# Mutating a helical minibinder against an AbiEi antitoxin transcriptional regulator

Target sequence: MKNLTSRLHLSNQAVFTSKEIALFWDEPNPNNLKNKINYYIRTGTLRSLRRGLYVLAGKSYSPFEVANRIYAPSYVSLETVLAQEGVIFQFDERIYSLTYQTRELIVDGKKYIYRKISNDILTNPIGLKSWGSYWMASKERAFLDSLHLDGQHHFDHLDNMDWGLCRKILPIYHNNSLNKRFETYVKH

Starting binder sequence: MEEEVKEYIFETGGSDYLVVAEYYKKFKELEKRKDELSEEEFQEELDELLKSLIKKLKEIASQ

Backbone model:
């Protein structure tokens, strides 16, 4: 009992869902879990970002950890990855992710945008990268995700795109229109 | 019941994406076999799948 917060501190993450805390604390009872979490919030050890989402007080956290945990499974993609990788030049401070439902919300002063994709795409990890405590698309997966969802899209810089990897990812979408659009970017 | 297992698999994805992918695949394979199983056999296999997932997540959390 005395070392419950040390179990969280020893992990490689700073943001936790209630379900993750239940696993770290081996506490399957919802009422007991709620009471324990509330105790540590009162003592200032945990801070609530929203219902069901907590951070260790005094530990910095990435908004990408938050993005992955508001709706799970999800991964950061689209404009967020494309801008970070230099594929588009326009900066957008909102965090774009893909998940099973289209939603947007504000958590701790930052806006999170979720776009829906099919479960078969969402649960296929090809082209996704782990950053330890969160998951993001590679620029190739983000490029294809964007084309899959929006059809026509403007990209500023494609010179460093790994087209071979794109071809390996492309089949997961089962989308003939996407296949045709993709070929227009590769050849010319 | 099977919806609850699917939702549990999905909600664990924030911790480990590869675990979600593995267990979603196992869940889909079990769904395909549903007509080959009695209702009791199907529920038993769903329960074992969920127990396996929880065990794996606890092992990851303890490392």
């Amino acid at each position: 009992m005395k070392n419950l917060t040390s179990r969280l501190h020893l992990s490689n993450q700073a943001v936790f869902t209630s379900k993750e805390i239940a696993l770290f604390w081996d506490e399957p009872n919802p009422n007991n879990l709620k009471n324990k979490i509330n105790y540590y919030i009162r003592t200032g050890t945990l801070r609530s970002l929203r219902r069901g989402l907590y951070v260790l007080a005094g530990k910095s956290y990435s908004p990408f950890e938050v993005a992955n945990r508001i709706y799970a499974p999800s991964y950061v993609s689209l404009e967020t990855v494309l801008a970070q990788e230099g594929v588009i030049f326009q900066f957008d401070e909102r965090i774009y992710s893909l998940t099973y439902q289209t939603r947007e919300l504000i958590v701790d002063g930052k806006k999170y945008i979720y776009r829906k994709i099919s479960n078969d795409i969402l649960t296929n990890p090809i082209g996704l990268k782990s950053w330890g405590s969160y998951w993001m698309a590679s620029k190739e997966r983000a490029f294809l995700d964007s084309l899959h969802l929006d059809g026509q899209h403007h990209f500023d810089h494609l010179d460093n795109m790994d087209w071979g990897l794109c071809r390996k990812i492309l089949p997961i979408y089962h989308n003939n229109s996407l296949n045709k659009r993709f070929e227009t970017y590769v050849k010319h | 019941m099977e919806e609850e297992v699917k939702e549990y698999i999905f909600e664990t994805g924030g911790s480990d994406y590869l675990v979600v992918a593995e267990y979603y695949k196992k869940f889909k394979e079990l769904e395909k076999r549903k007509d080959e199983l009695s209702e009791e056999e199907f529920q038993e296999e769903l329960d074992e799948l969920l127990k396996s997932l929880i065990k794996k997540l606890k092992e990851i959390a303890s490392q």

The target was an AbiEi antitoxin family transcriptional regulator from the Microgenomates group, possibly a single domain of it. The site included helical target residues such as Lys19, Glu20, Leu23, Phe24, Asn119, Leu122 and Thr123, loop residues such as Pro73 and Pro125, and the strand residues Leu128 and Trp135. The 63-residue binder faced it with three helices and a loop.

All structures were predicted, and every binding outcome was computed from them rather than measured. Each variant was built on and compared with the current lead, initially the starting design.

## 1. Tyr17Glu

Tyr17, in binder helix 2, lay against target Pro73, Ser74, Tyr75, Leu128 and Trp135 and hydrogen-bonded to the Leu122 backbone. Glutamate was predicted to impair binding severely. No reliable pose emerged, probably because a charged side chain was a poor substitute for a ring in this largely nonpolar pocket.

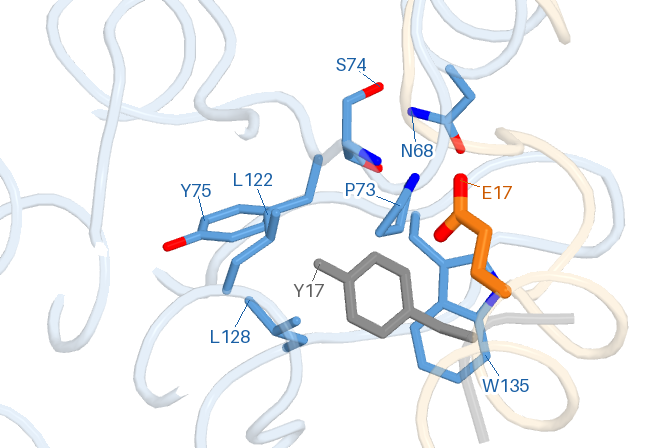
Tyr17Glu laid onto the earlier pose near target Pro73, Leu122 and Trp135, with the old side chain gray, the new one orange and target residues blue. Throughout, dashed lines are the polar contacts of just the one model drawn; the description keeps to bonds found in a majority of the models.

## 2. Tyr17Trp

The same binder tyrosine, with its ring packing and its hydrogen bond to target Leu122, became tryptophan. The calculation strongly disfavored this variant and could not place it with confidence. Aromatic character alone seemed insufficient, since the indole is bulkier and lacks the hydroxyl.

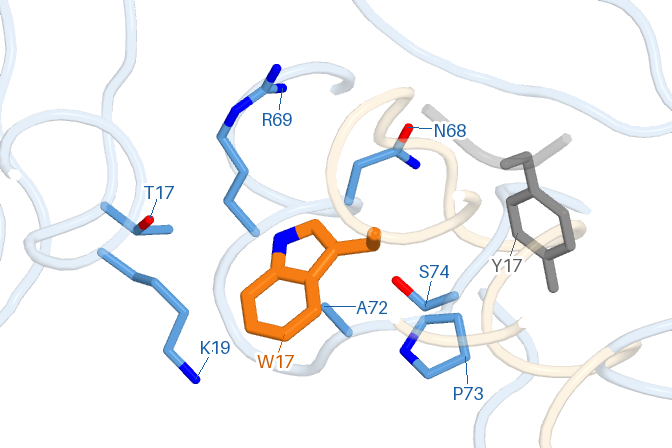
Tyr17Trp laid onto the earlier pose near target Asn68, Arg69 and Pro73.

## 3. Asp16Asn

Asp16, in the binder loop just before helix 2, only grazed target Trp135. Asparagine was predicted to improve binding, and this variant became the current lead. Asn16 made no steady target contact, and binder Ser15 lost its hydrogen bond to target Glu20, so the contacts did not explain the gain. Removing a negative charge beside the interface may have helped.

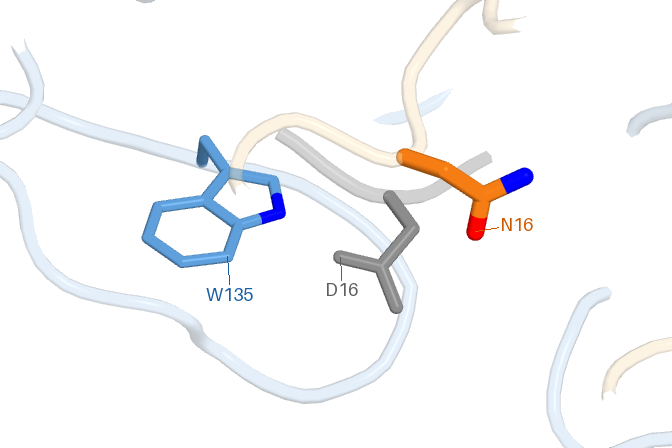
Asp16Asn beside target Trp135.

## 4. Tyr24Leu

Further along binder helix 2, Tyr24 rested on target Asn119 and Thr123. Predicted binding fell sharply with leucine, and the pose became uncertain. Leucine suits a helix, but it probably could not cover these polar residues as a broad, flat ring did.

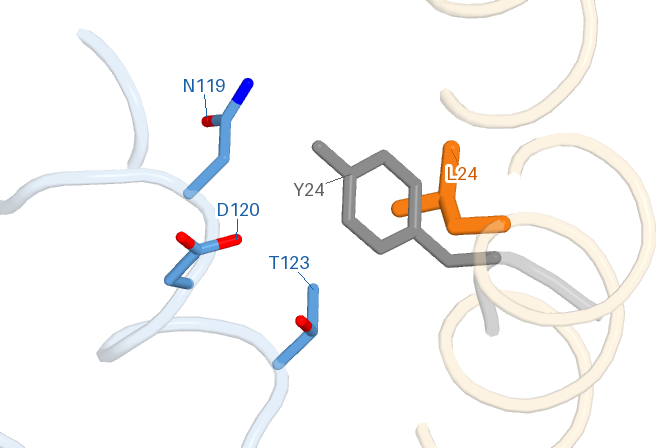
Tyr24Leu near target Asn119, Asp120 and Thr123.

## 5. Tyr24His

Histidine was next to replace the binder ring lying on target Asn119 and Thr123. It too was heavily disfavored by the calculation, with no dependable placement. The smaller, more polar imidazole may have lacked the reach and packing surface of tyrosine.

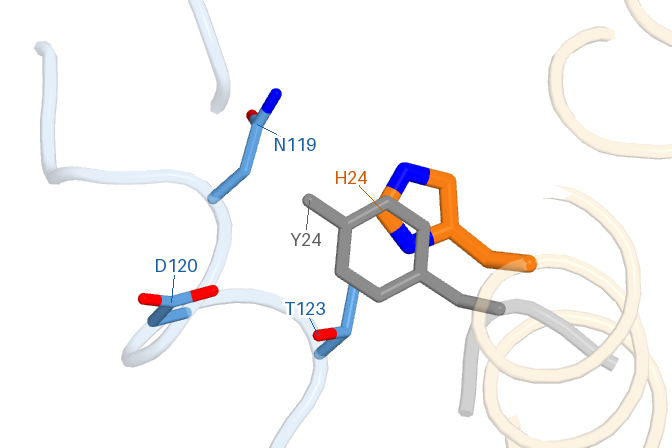
Tyr24His near target Asn119, Asp120 and Thr123.

## 6. Ala21Leu

Ala21 sat between Tyr17 and Tyr24 on the same face of binder helix 2 and touched target Thr123. Leucine was predicted to impair binding. It reached both Thr123 and Pro125 of the target, while binder Ser15 regained its hydrogen bond to target Glu20 and met target Arg69. The added contacts did not pay off, perhaps because the extra bulk disturbed the seating of the helix.

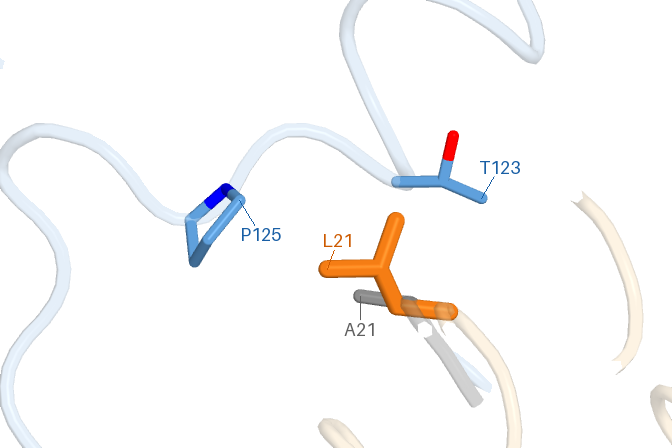
Ala21Leu beside target Thr123 and Pro125.

## 7. Ala61Lys

Near the end of binder helix 3, Ala61 touched target Leu23 and Phe24. Lysine left predicted binding essentially unchanged, and the current lead was kept.

Lys61 preserved that packing and added a hydrogen bond to target Gln13 and a salt bridge to target Glu20. Binder Ser15 and Val20 picked up target Ser133 and Ala72, respectively, but binder Lys58 lost its salt bridge to target Asp26. The gains and the loss may have canceled, and exposed ion pairs often contribute little.

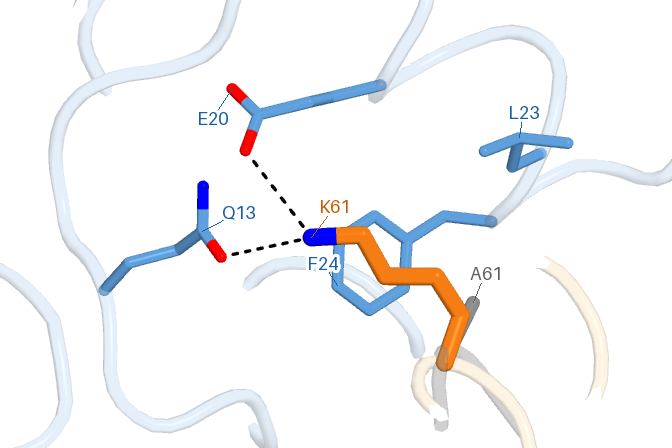
Ala61Lys among target Gln13, Glu20, Leu23 and Phe24.

## 8. Tyr17Ser

In the current lead, binder Tyr17 contacted target Pro73, Leu128 and Trp135 and still hydrogen-bonded to the Leu122 backbone. Serine was predicted to weaken binding greatly, and no trustworthy complex resulted. Its hydroxyl presumably sat too close to the helix to reach that backbone, with no ring to fill the pocket.

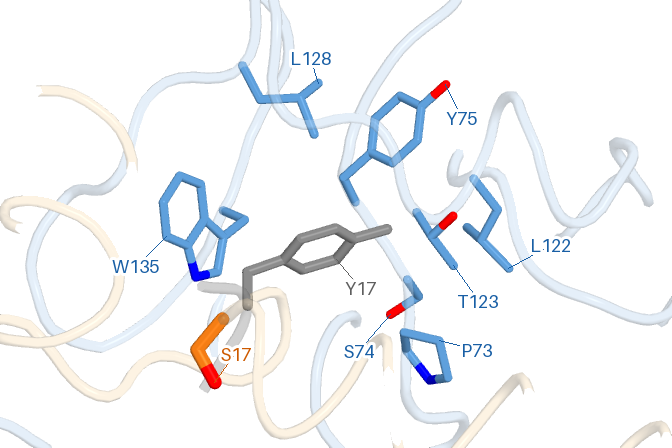
Tyr17Ser near target Pro73, Leu122, Leu128 and Trp135.

## 9. Lys58Pro

Lys58, in binder helix 3, formed a salt bridge with target Asp26. The calculation went strongly against proline and left the pose unresolved. That bridge had disappeared in Ala61Lys at no net cost, so the likelier cause was distortion of the helix by proline, which lacks a backbone amide hydrogen.

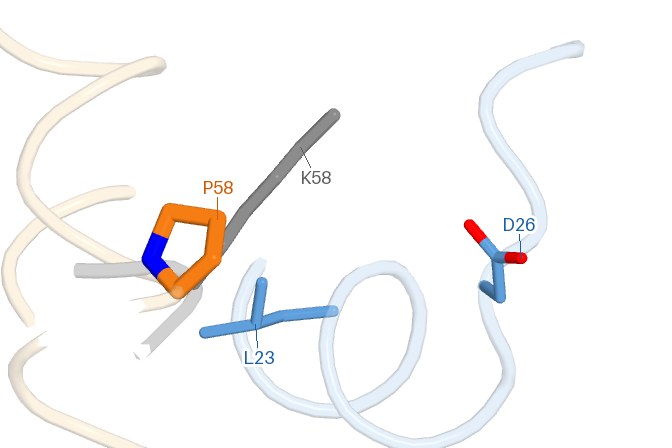
Lys58Pro near target Leu23 and Asp26.

## 10. Ala21Asn

Binder Ala21, whose methyl group met target Thr123, became asparagine. A large loss of binding was predicted, without a credible pose. Asparagine is larger than alanine, polar and a poorer helix former, any of which could have mattered in a close-fitting spot.

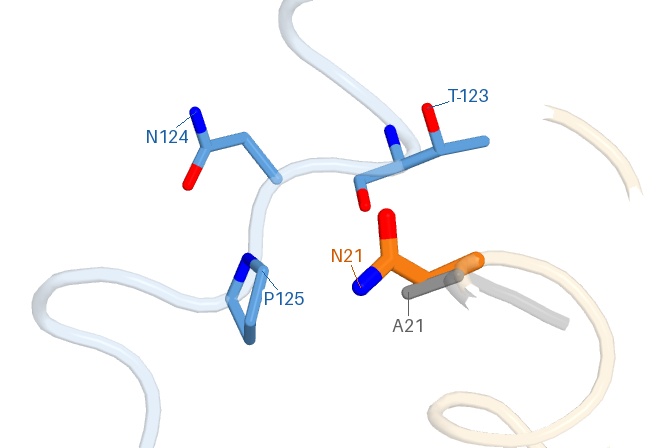
Ala21Asn near target Thr123, Asn124 and Pro125.

## 11. Phe10Ala

Phe10, in binder helix 1, had packed on target Pro73, Asn119 and Thr123 at the start, but only brushed target Ala72 in the current lead. Alanine was disfavored by the calculation.

Ala10 packed on target Ala72, and binder Ser15 and Val20 gained contacts with target Ser133 and Ala72, respectively. However, binder Tyr24 lost target Thr123, and binder Ala61 lost target Leu23. These scattered changes suggested that the phenyl ring helped to position the whole binder.

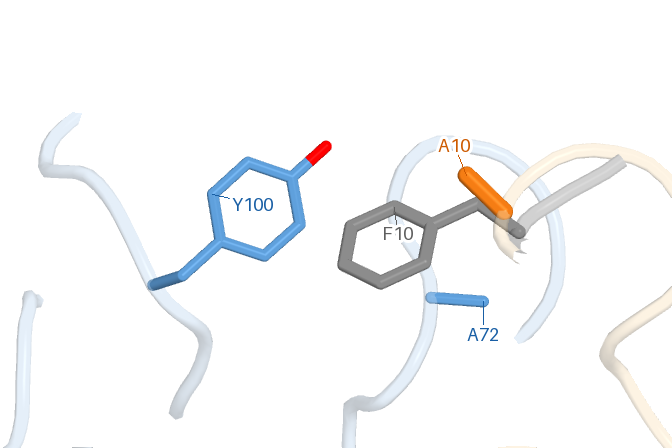
Phe10Ala near target Ala72 and Tyr100, with the old binder laid onto the new pose.

## 12. Leu18Phe

Leu18, in binder helix 2, nestled against target Pro125 and Trp135. Phenylalanine was predicted to impair binding. The new ring no longer packed on Pro125 and made only glancing contact with Trp135, so the branched leucine was probably the better shape for this nonpolar patch.

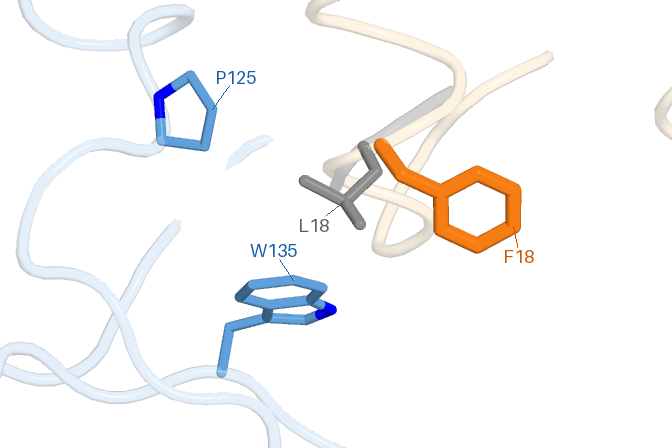
Leu18Phe beside target Pro125 and Trp135.

## 13. Tyr24Asn

Asparagine replaced binder Tyr24, which covered target Asn119 and Thr123. Computed binding was far poorer, and the model settled on no convincing pose. A short amide could in principle hydrogen-bond to such neighbors, but like leucine and histidine it apparently could not stand in for the long phenolic side chain.

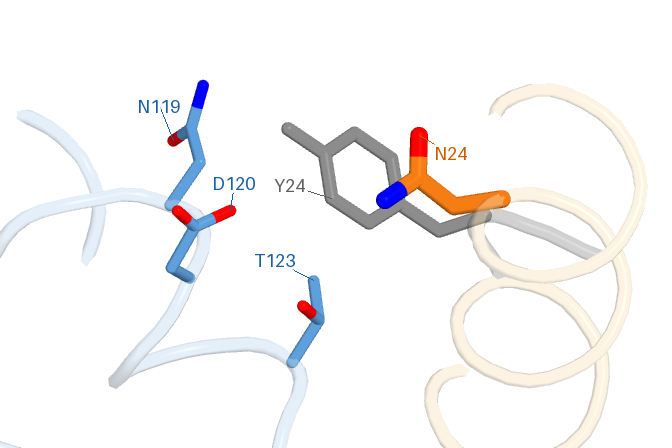
Tyr24Asn laid onto the earlier pose near target Asn119, Asp120 and Thr123.

## 14. Tyr17Val

Valine took the place of binder Tyr17, which packed on target Pro73, Leu128 and Trp135 and bonded to the Leu122 backbone. This variant was strongly disfavored by the calculation, and its placement was unreliable. Hydrophobicity alone seemed inadequate, as valine is short and has no side-chain hydrogen-bonding group.

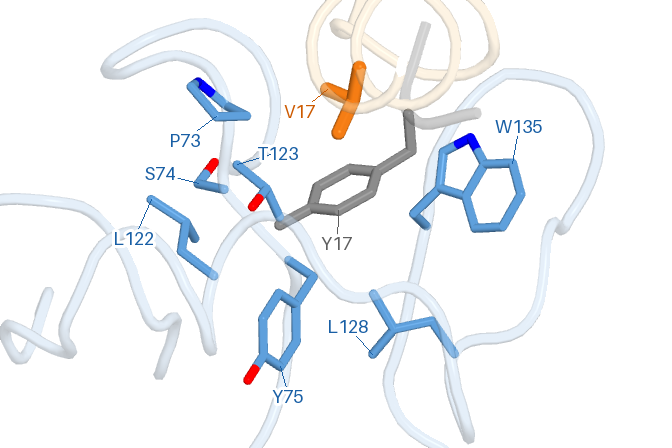
Tyr17Val laid onto the earlier pose near target Pro73, Leu122, Leu128 and Trp135.

## 15. Gly13Ala

Gly13, at the end of binder helix 1, had no steady contact with the target. Alanine was predicted to improve binding greatly, and this variant, which also carried Asp16Asn, became the current lead.

Ala13 made no steady contact either, but the interface shifted around it. Binder Phe10 gained target Leu122, binder Tyr17 traded target Pro73 for Thr123, and binder Ser15 moved its hydrogen bond from target Arg69 to Glu20. Binder Glu11 stopped packing on target Lys19. Alanine favors helices more than glycine does, so it may have steadied helix 1 and the loop leading to Tyr17.

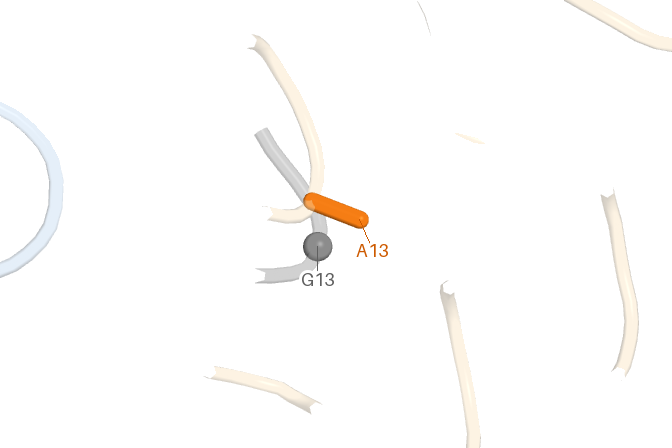
Gly13Ala, with no target residue close enough to be drawn.

## 16. Ala21Tyr

Binder Ala21 now lay in only light contact with target Thr123 and Pro125. Tyrosine was predicted to impair binding badly, and no clear pose was found. Together with the leucine and asparagine variants, this suggested that the light contact did not mean there was room to spare.

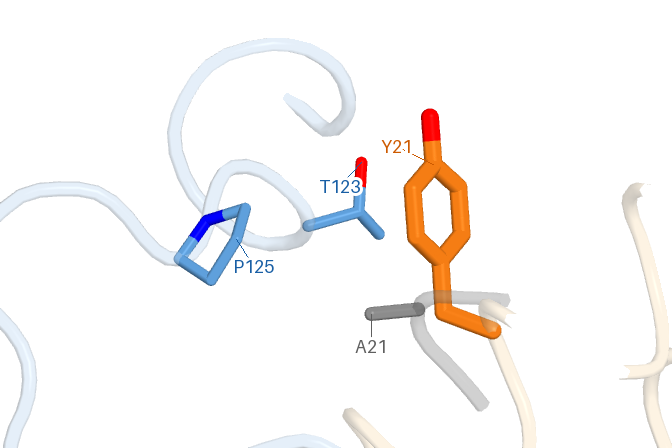
Ala21Tyr beside target Thr123 and Pro125.

## 17. Tyr17Ala

In the current lead, binder Tyr17 hydrogen-bonded to the backbones of target Leu122 and Asn124 and packed on target Leu122, Thr123, Pro125, Leu128 and Trp135. The calculation disfavored alanine by a wide margin and gave no firm pose. Trimming the side chain to a methyl group presumably removed the ring packing and the hydrogen bonding together.

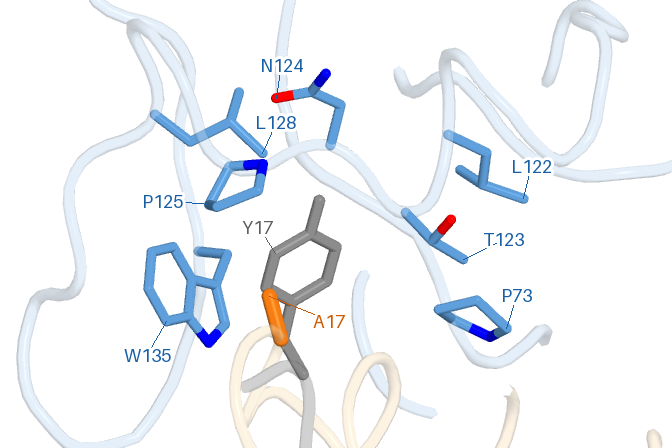
Tyr17Ala near target Leu122, Asn124, Pro125, Leu128 and Trp135.

## Final design and what the target wants

The best design was variant 15, Gly13Ala + Asp16Asn. It had a confidently modelled interface and was predicted to bind far better than the starting design.

Final binder sequence: MEEEVKEYIFETAGSNYLVVAEYYKKFKELEKRKDELSEEEFQEELDELLKSLIKKLKEIASQ

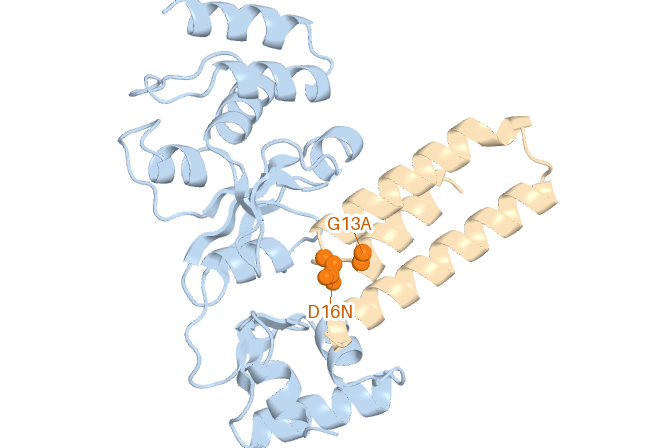
The final complex, with the target pale blue, the binder pale orange and the side chains that differ from the start as orange spheres.

The predictions favored an interface built on binder helix 2. Position 17 called for tyrosine, with its ring among target Pro125, Leu128 and Trp135 and its hydrogen bonds to the target backbone at Leu122 and Asn124. Position 24 likewise called for tyrosine, lying over target Asn119 and Thr123. Every replacement tried at either position was strongly disfavored. Between them, position 21 did best as a small alanine, while at position 18 leucine suited target Trp135 better than phenylalanine did.

In binder helix 1, the calculation preferred phenylalanine to alanine at position 10, where the ring finally lay against target Pro73, Tyr100, Asn119, Leu122 and Thr123. In helix 3, binder Leu57 and Ala61 covered target Leu23, and lysine at 61 was tolerated without benefit. Both predicted gains came from residues with no steady target contact: helix-forming alanine at binder position 13 and neutral asparagine at 16.

The predictions argued against replacing either tyrosine, enlarging the binder side chains at 18 or 21, putting proline at 58, and assuming that extra contacts would make a better design.